Side-chain edits in a nanobody directed at a ribonuclease P protein

The target is the protein component of ribonuclease P from a Hydrogenedentes bacterium. The site spans a helix and the neighboring strands, where aromatic and aliphatic side chains lie among lysines and arginines.

Target sequence: MPGPQAFPRHERLTRKRDFETAFKSGRRSVGSAFICYVARRESQGRKFGFAVSRKVGTAVIRNRVKRYLREFFRTHRAQIDDDTHIVVVARPAAANAGYDQCVREMRRLLGEVEVMHG

Starting nanobody (VHH): QVQLVESGGGLVQAGDSLTLSCAASGRTSNIIRMGWFRQHPGKEREFVASILWDPDFTYYADSVKGRFTISRDDVKNMVYLQMNSLKPEDTAVYYCAAEDPSVGPRRPGEFDYWGQGTQVTVSS

In silico complex, binder last:
Amino acid sequence: MPGPQAFPRHERLTRKRDFETAFKSGRRSVGSAFICYVARRESQGRKFGFAVSRKVGTAVIRNRVKRYLREFFRTHRAQIDDDTHIVVVARPAAANAGYDQCVREMRRLLGEVEVMHG
Amino acid sequence: QVQLVESGGGLVQAGDSLTLSCAASGRTSNIIRMGWFRQHPGKEREFVASILWDPDFTYYADSVKGRFTISRDDVKNMVYLQMNSLKPEDTAVYYCAAEDPSVGPRRPGEFDYWGQGTQVTVSS
């Protein structure tokens, strides 16, 4: 339970409208396991959302993928620009990705759209 | 290459319903998202709806929420737009669009493939 970098509730992208904005107008970076849609949202804060549909796999698999993405953002959020909304779409190949693969790909994808630093 | 063909457009009365269909063919295995846009005379295309795979990941423009429903048949590579309670302001050319992540970087707001469009006209 003790985690000094818990994934804060205010950094969760929860509103369907904000997902819509990221999909509609966000910059896209594409990997084998994930796609990132990144939208600049002035004065809206840094927020992260996940789209892990049932095409990725069973509920167990989908929950594991979500857990990996939450852990990635929990531990790397300080390196991500403020006022940026990031939506991560999991591709079917995410079902077979381990955590280290998730981290490597996520760092590359966010670097490609120039929202991760440090 | 992917080809998108819309069908189901036409002339209807205000309050009517209409279903648009979009068939995707060609190299469709990498399509991850499909959607509908529309273009009113003299205006830029505007977003209507999009879908990843299932109802949990469907998204709508405010102007159509509650009236329009997007759905997808992954086996047939079909996307549908059920349009209920149509209004004269829904009159537009409707375009099917598909996102293929293998095509590379895209400009914000652009899908990678587009259909020719189908006219929907709603008379008062």

Residues are numbered sequentially along each chain, without an antibody numbering scheme. All structures and outcomes are computed rather than measured. Each variant is compared with the reference, the best design up to that point.

1. G104R replaces the binder's CDR3 glycine, whose backbone hydrogen-bonds to target Arg28. The variant ranks far worse, and no reliable complex is predicted. A bulky cation probably fits poorly so close to Arg28 in this pose.

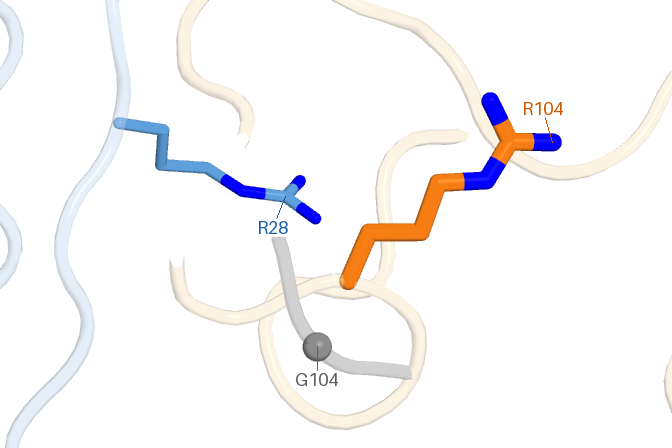
G104R overlaid on the earlier pose near Arg28, with the old side chain gray, the new one orange and target residues blue. Only one of the repeated predictions is pictured each time, with dashes for its possible hydrogen bonds; the text follows the consensus of the predictions, so the two can differ.

2. D56N and F57I alter CDR2, where Asp56 grazes target Lys16 and Phe57 packs against target Ala51, Val52 and Ser53. The pair is predicted to be severely damaging. The binder has no dependable placement, and the loss of a charge cannot be separated from the loss of a ring.

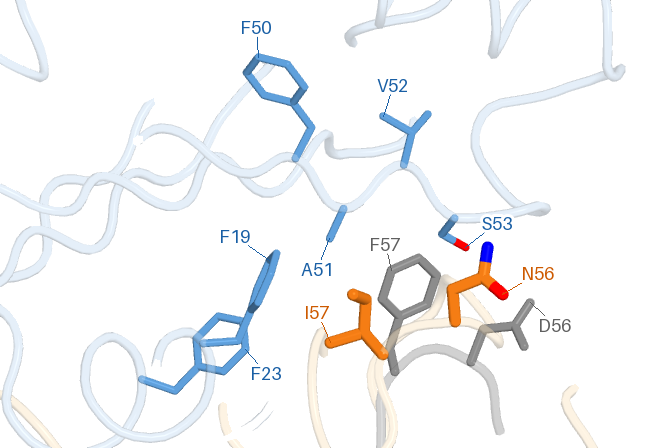
D56N and F57I with target Phe19, Phe23, Ala51, Val52 and Ser53.

3. P55A changes a CDR2 proline that only brushes target Lys16, and V103T a CDR3 valine with no consistent contact. Predicted binding is improved, and this variant becomes the reference. Ala55 lightly touches target Ala51, Ser53 and Val89, while Thr103 stays free. The pose shifts: binder Leu52 gains Phe23, and Phe57 leaves Ala51 for Lys16 and Phe19, which Tyr59 gives up. Removing the proline may let CDR2 settle against the helix, although neither edit is tested alone.

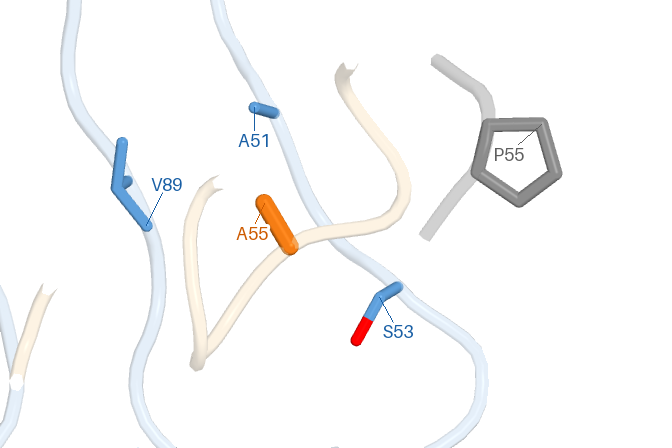
P55A near target Ala51, Ser53 and Val89, with the old binder overlaid on the new pose.

4. I32V shortens a CDR1 residue resting on target Ile35, and E99Y replaces the CDR3 glutamate that forms a salt bridge with target Arg28. The calculation strongly disfavors the combination and yields no credible pose. Losing the charge pair is a plausible cause, but reduced packing or the bulk of tyrosine may contribute.

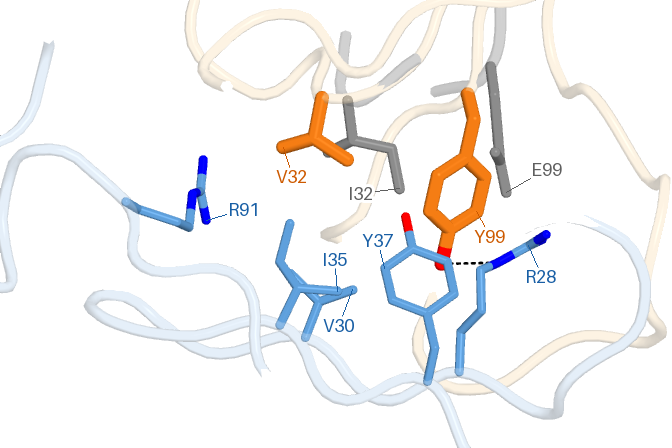
I32V and E99Y with target Arg28, Val30, Ile35, Tyr37 and Arg91.

5. F57L removes the CDR2 ring that now lies against target Lys16, Phe19, Glu20 and Phe23. The variant is inferior by the score. Leu57 retains only Phe19, and binder Pro108 loses target Gly26. A branched aliphatic side chain appears to cover this helix face less well than a flat ring.

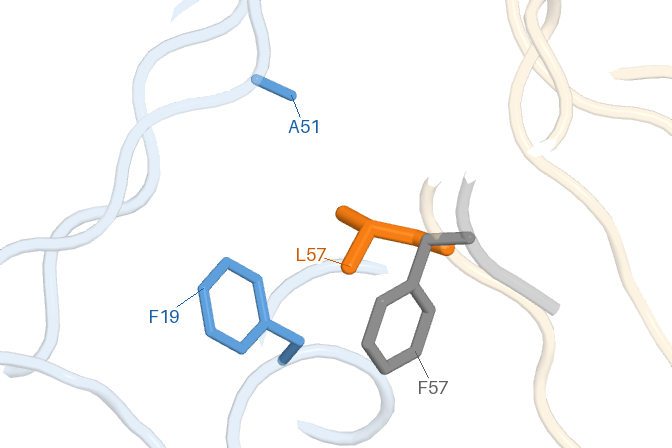
F57L near target Phe19 and Ala51, with the old binder overlaid on the new pose.

6. F57Y adds a hydroxyl to the same ring on the target helix. Predicted binding is essentially unchanged, so the reference keeps Phe57. Tyr57 packs only on Phe23, while binder Asp56 gains a salt bridge to target Lys55. The retained aromatic ring or the new charge pair may make up for the narrower packing.

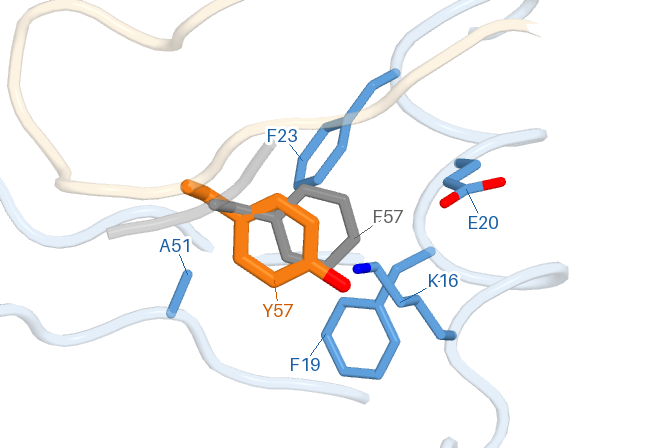
F57Y with target Lys16, Phe19, Glu20, Phe23 and Ala51.

7. Y59W enlarges the CDR2 tyrosine that contacts target Glu20, Phe23 and Lys24. This variant ranks worse. Trp59 keeps Glu20 and Phe23 but loses Lys24, suggesting that the indole matches this stretch of helix less closely.

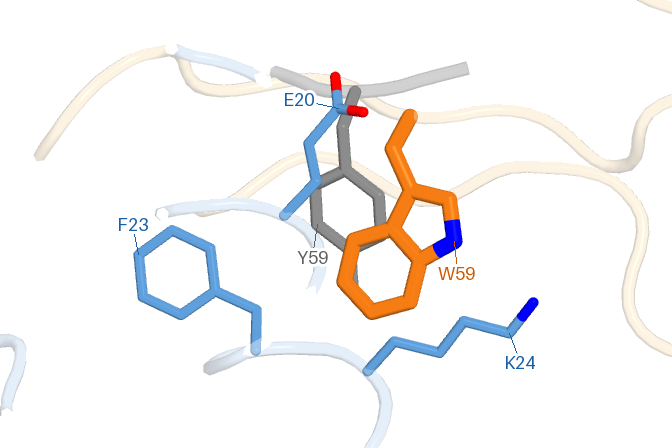
Y59W with target Glu20, Phe23 and Lys24.

8. L52Y and F57M change CDR2 residues that both touch target Phe23, with Phe57 also covering Lys16, Phe19 and Glu20. Predicted binding is sharply reduced, and the modelled placement is unreliable. Tyrosine may crowd position 52, methionine may be a poor substitute for the ring, or both.

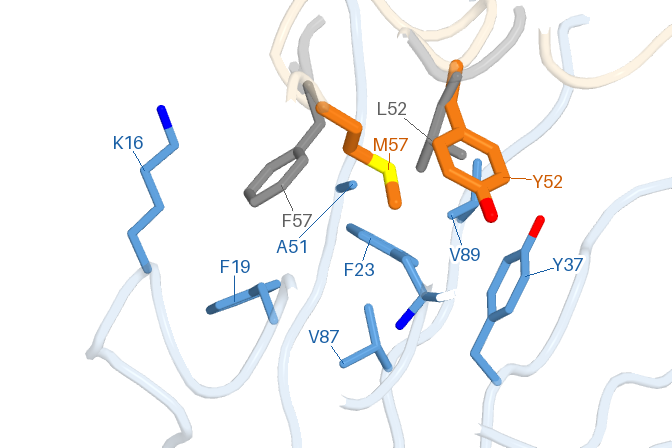
L52Y and F57M overlaid on the earlier pose, with target Lys16, Phe19, Phe23, Tyr37 and Val89.

9. I32T and Y59N put small polar residues in place of Ile32, which contacts target Ile35, and Tyr59, which contacts Glu20, Phe23 and Lys24. The result is far inferior by the score. Thr32 merely skims Arg28, Val30, Ile35 and Tyr37, and Asn59 hardly reaches Lys24. Binder Ser29 gains a backbone hydrogen bond to target Arg91, while Pro108 loses Gly26. Weaker packing at both edited sites is the likely cost, though their shares are unknown.

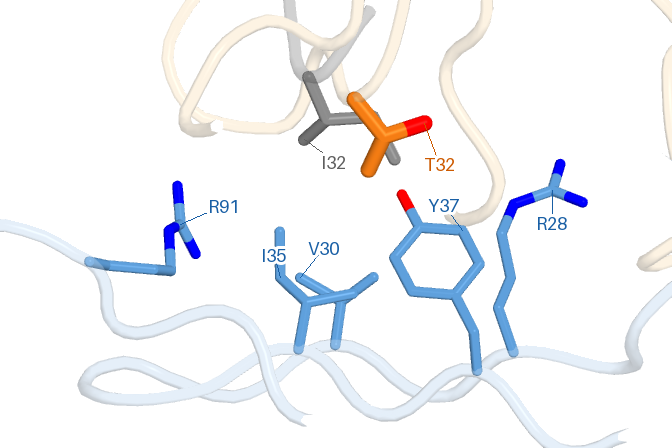
I32T with target Arg28, Val30, Ile35, Tyr37 and Arg91.

10. W53V shrinks a CDR2 tryptophan whose contact in the reference is a backbone hydrogen bond to target Lys55. The edit is predicted to be highly advantageous and is carried forward. Val53 makes the same bond, so the contacts do not explain the gain. A compact side chain may be easier to accommodate where the interaction needs only the backbone.

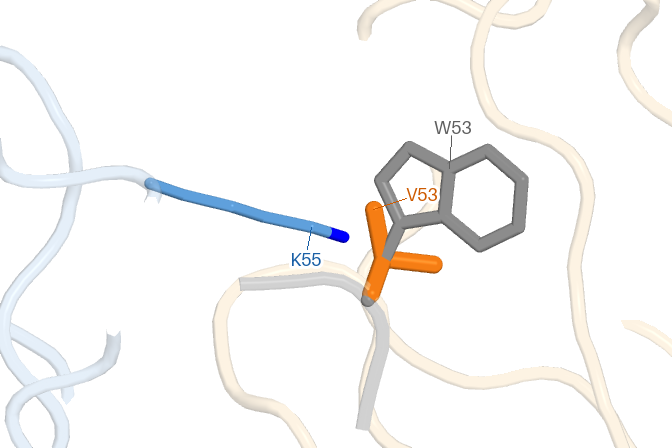
W53V beside target Lys55.

11. L52I and F57Y are conservative edits to the CDR2 residues that share target Phe23, with Phe57 extending to Lys16, Phe19 and Glu20. The variant ranks about level with the reference and is not retained. Ile52 contacts Phe23 and Val89, and Tyr57 contacts Phe19 and Phe23. Binder Ala55 also gains Val89, and Asp56 pairs with Lys55. These additions may be offset by the ring's lost contact with Lys16 and Glu20.

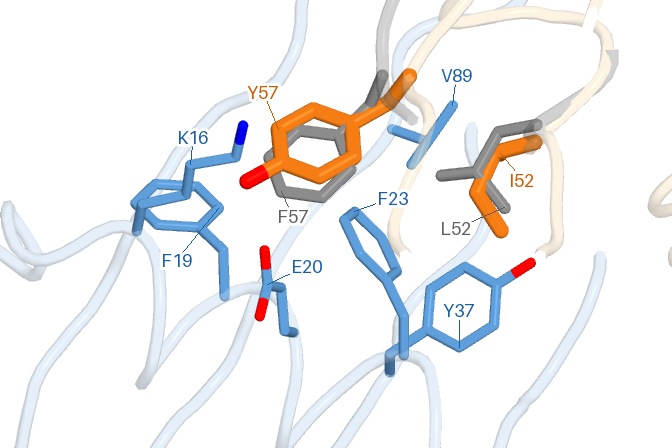
L52I and F57Y with target Lys16, Phe19, Glu20, Phe23, Tyr37 and Val89.

12. P108A replaces a CDR3 proline lying against target Ser25 and Gly26. It is predicted to be tolerated, without a gain that would change the reference. Ala108 packs on Tyr37 and forms a main-chain hydrogen bond with Gly26, while binder Arg106 forms one with Arg28. Alanine supplies the amide hydrogen that proline lacks, perhaps balancing the loss of rigidity.

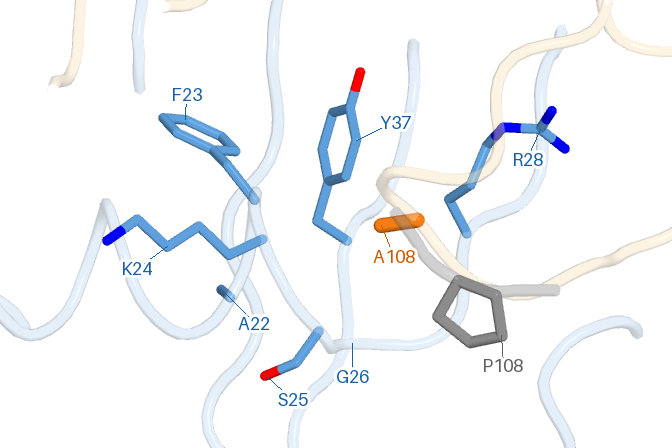
P108A with target Phe23, Ser25, Gly26, Arg28 and Tyr37.

13. G104R is applied to the present reference, in which CDR3 Gly104 has no persistent target contact. Predicted binding is about the same, and glycine is kept. Arg104 likewise stays clear of the target. The contrast with variant 1 suggests that this edit's cost depends on whether the pose places the residue against Arg28.

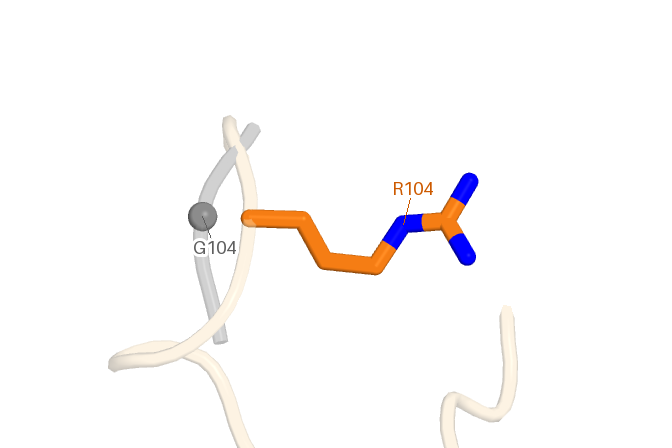
G104R, with no target residue close enough to be drawn.

14. R106K and P108T alter CDR3, where Arg106 sits near the like charge of target Arg28 and Pro108 contacts Ser25 and Gly26. The calculation treats the pair as neutral, and the reference stands. Lys106 makes backbone hydrogen bonds with Arg28. Thr108 hydrogen-bonds to the backbones of Phe23 and Gly26 and packs against those residues, Ser25, Arg28 and Tyr37. Binder Ala55 gains Val89, but Tyr59 loses Phe23, which may cancel any benefit.

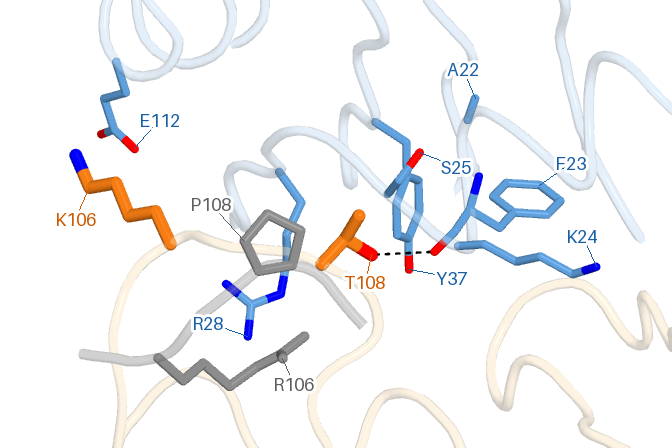
R106K and P108T with target Phe23, Lys24, Ser25, Arg28 and Tyr37.

15. R106Q removes the binder's positive charge next to target Arg28. The score is comparable, and the edit is not adopted. Gln106 packs against Arg28, and the lack of improvement suggests that the original repulsion costs little.

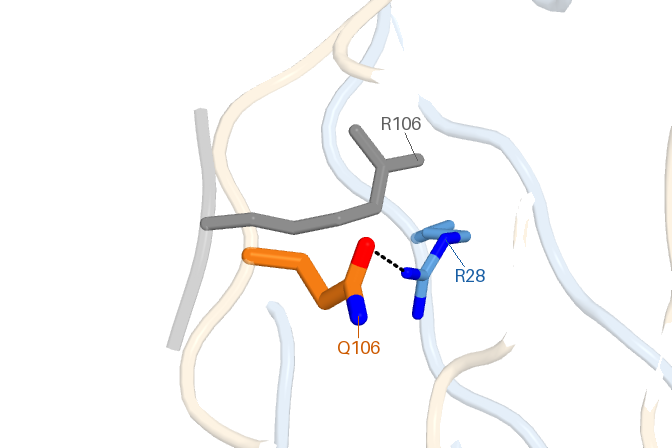
R106Q beside target Arg28.

16. E99A truncates the CDR3 glutamate paired with target Arg28. The variant ranks far worse. Ala99 scarcely touches the arginine, and the salt bridge is gone. This single edit points to the carboxylate as an anchor, consistent with variant 4.

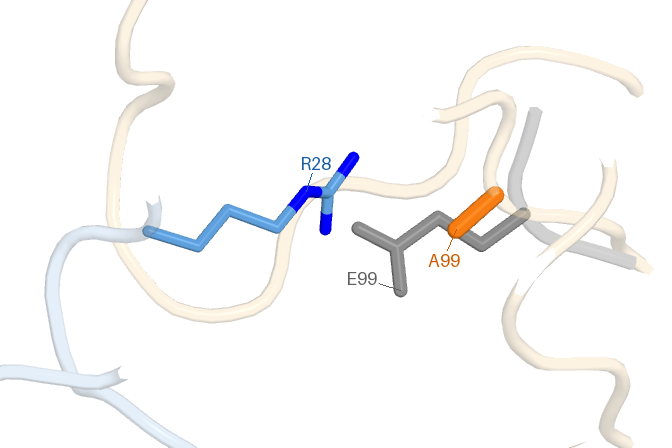
E99A beside target Arg28.

17. L52I alone moves the branch point of the CDR2 side chain that rests on target Phe23. The calculation favors it, and it enters the reference. Ile52 keeps Phe23, while binder Ala55 gains target Val89 and Asp56 forms a salt bridge with Lys55. Beta branching may seat the loop better. Those contacts also appear in variant 11, suggesting that Tyr57 masks the benefit there.

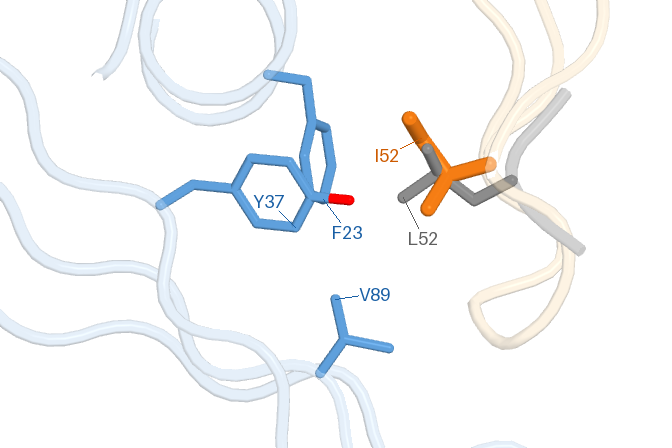
L52I with target Phe23, Tyr37 and Val89.

18. Y59F removes the hydroxyl from the CDR2 ring against target Glu20, Phe23 and Lys24. Predicted binding is reduced, so Tyr59 stays. Phe59 exchanges Lys24 for Lys16. Binder Ser29 gains a backbone hydrogen bond to Arg91 and Ile32 reaches Tyr37, but the Arg33 bond to the Phe23 backbone, Asp54 packing on Arg91 and the Asp56 salt bridge are lost. The hydroxyl may help position the ring, since every replacement tried here weakens contact with Lys24.

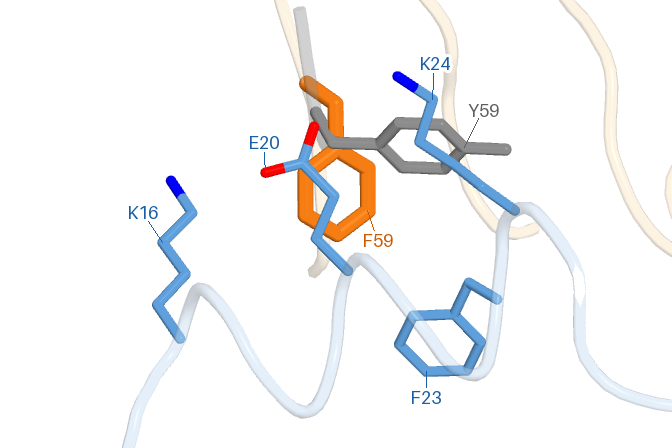
Y59F with target Lys16, Glu20, Phe23 and Lys24.

The best design is variant 17, which carries L52I, W53V, P55A and V103T. It ranks far better than the starting nanobody, and its interface is predicted with confidence.

Final sequence: QVQLVESGGGLVQAGDSLTLSCAASGRTSNIIRMGWFRQHPGKEREFVASIIVDADFTYYADSVKGRFTISRDDVKNMVYLQMNSLKPEDTAVYYCAAEDPSTGPRRPGEFDYWGQGTQVTVSS

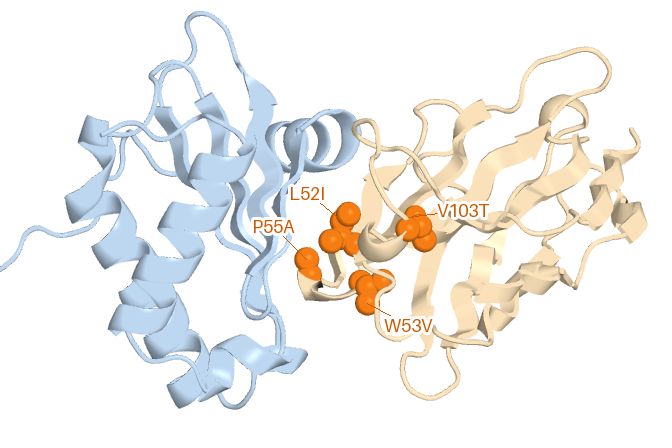
The final complex, with the target pale blue, the binder pale orange and side chains that differ from the start as orange spheres.

The predictions favor a binder that covers the target helix around Phe19 and Phe23 with phenylalanine at position 57, tyrosine at 59 and isoleucine at 52. Tyrosine at 57 is tolerated but brings no gain. Compact residues suit the intervening loop: valine at 53 and, with less direct evidence, alanine at 55 against target Val89. Binder Ile32 supplies packing on target Ile35, although it is never edited alone.

The target's basic residues call for acidic partners, most clearly binder Glu99 against Arg28. In the final model, binder Asp54 also pairs with target Arg91, and Asp56 and Asp74 with Lys55. CDR3 positions 104, 106 and 108 accept the substitutions tried in the later references, but extra contacts there do not raise the rank. The changes to avoid, by these calculations, are removing the charge at 99, losing the ring at 57, replacing Tyr59, restoring tryptophan at 53, and adding arginine at 104 when the pose holds it against target Arg28.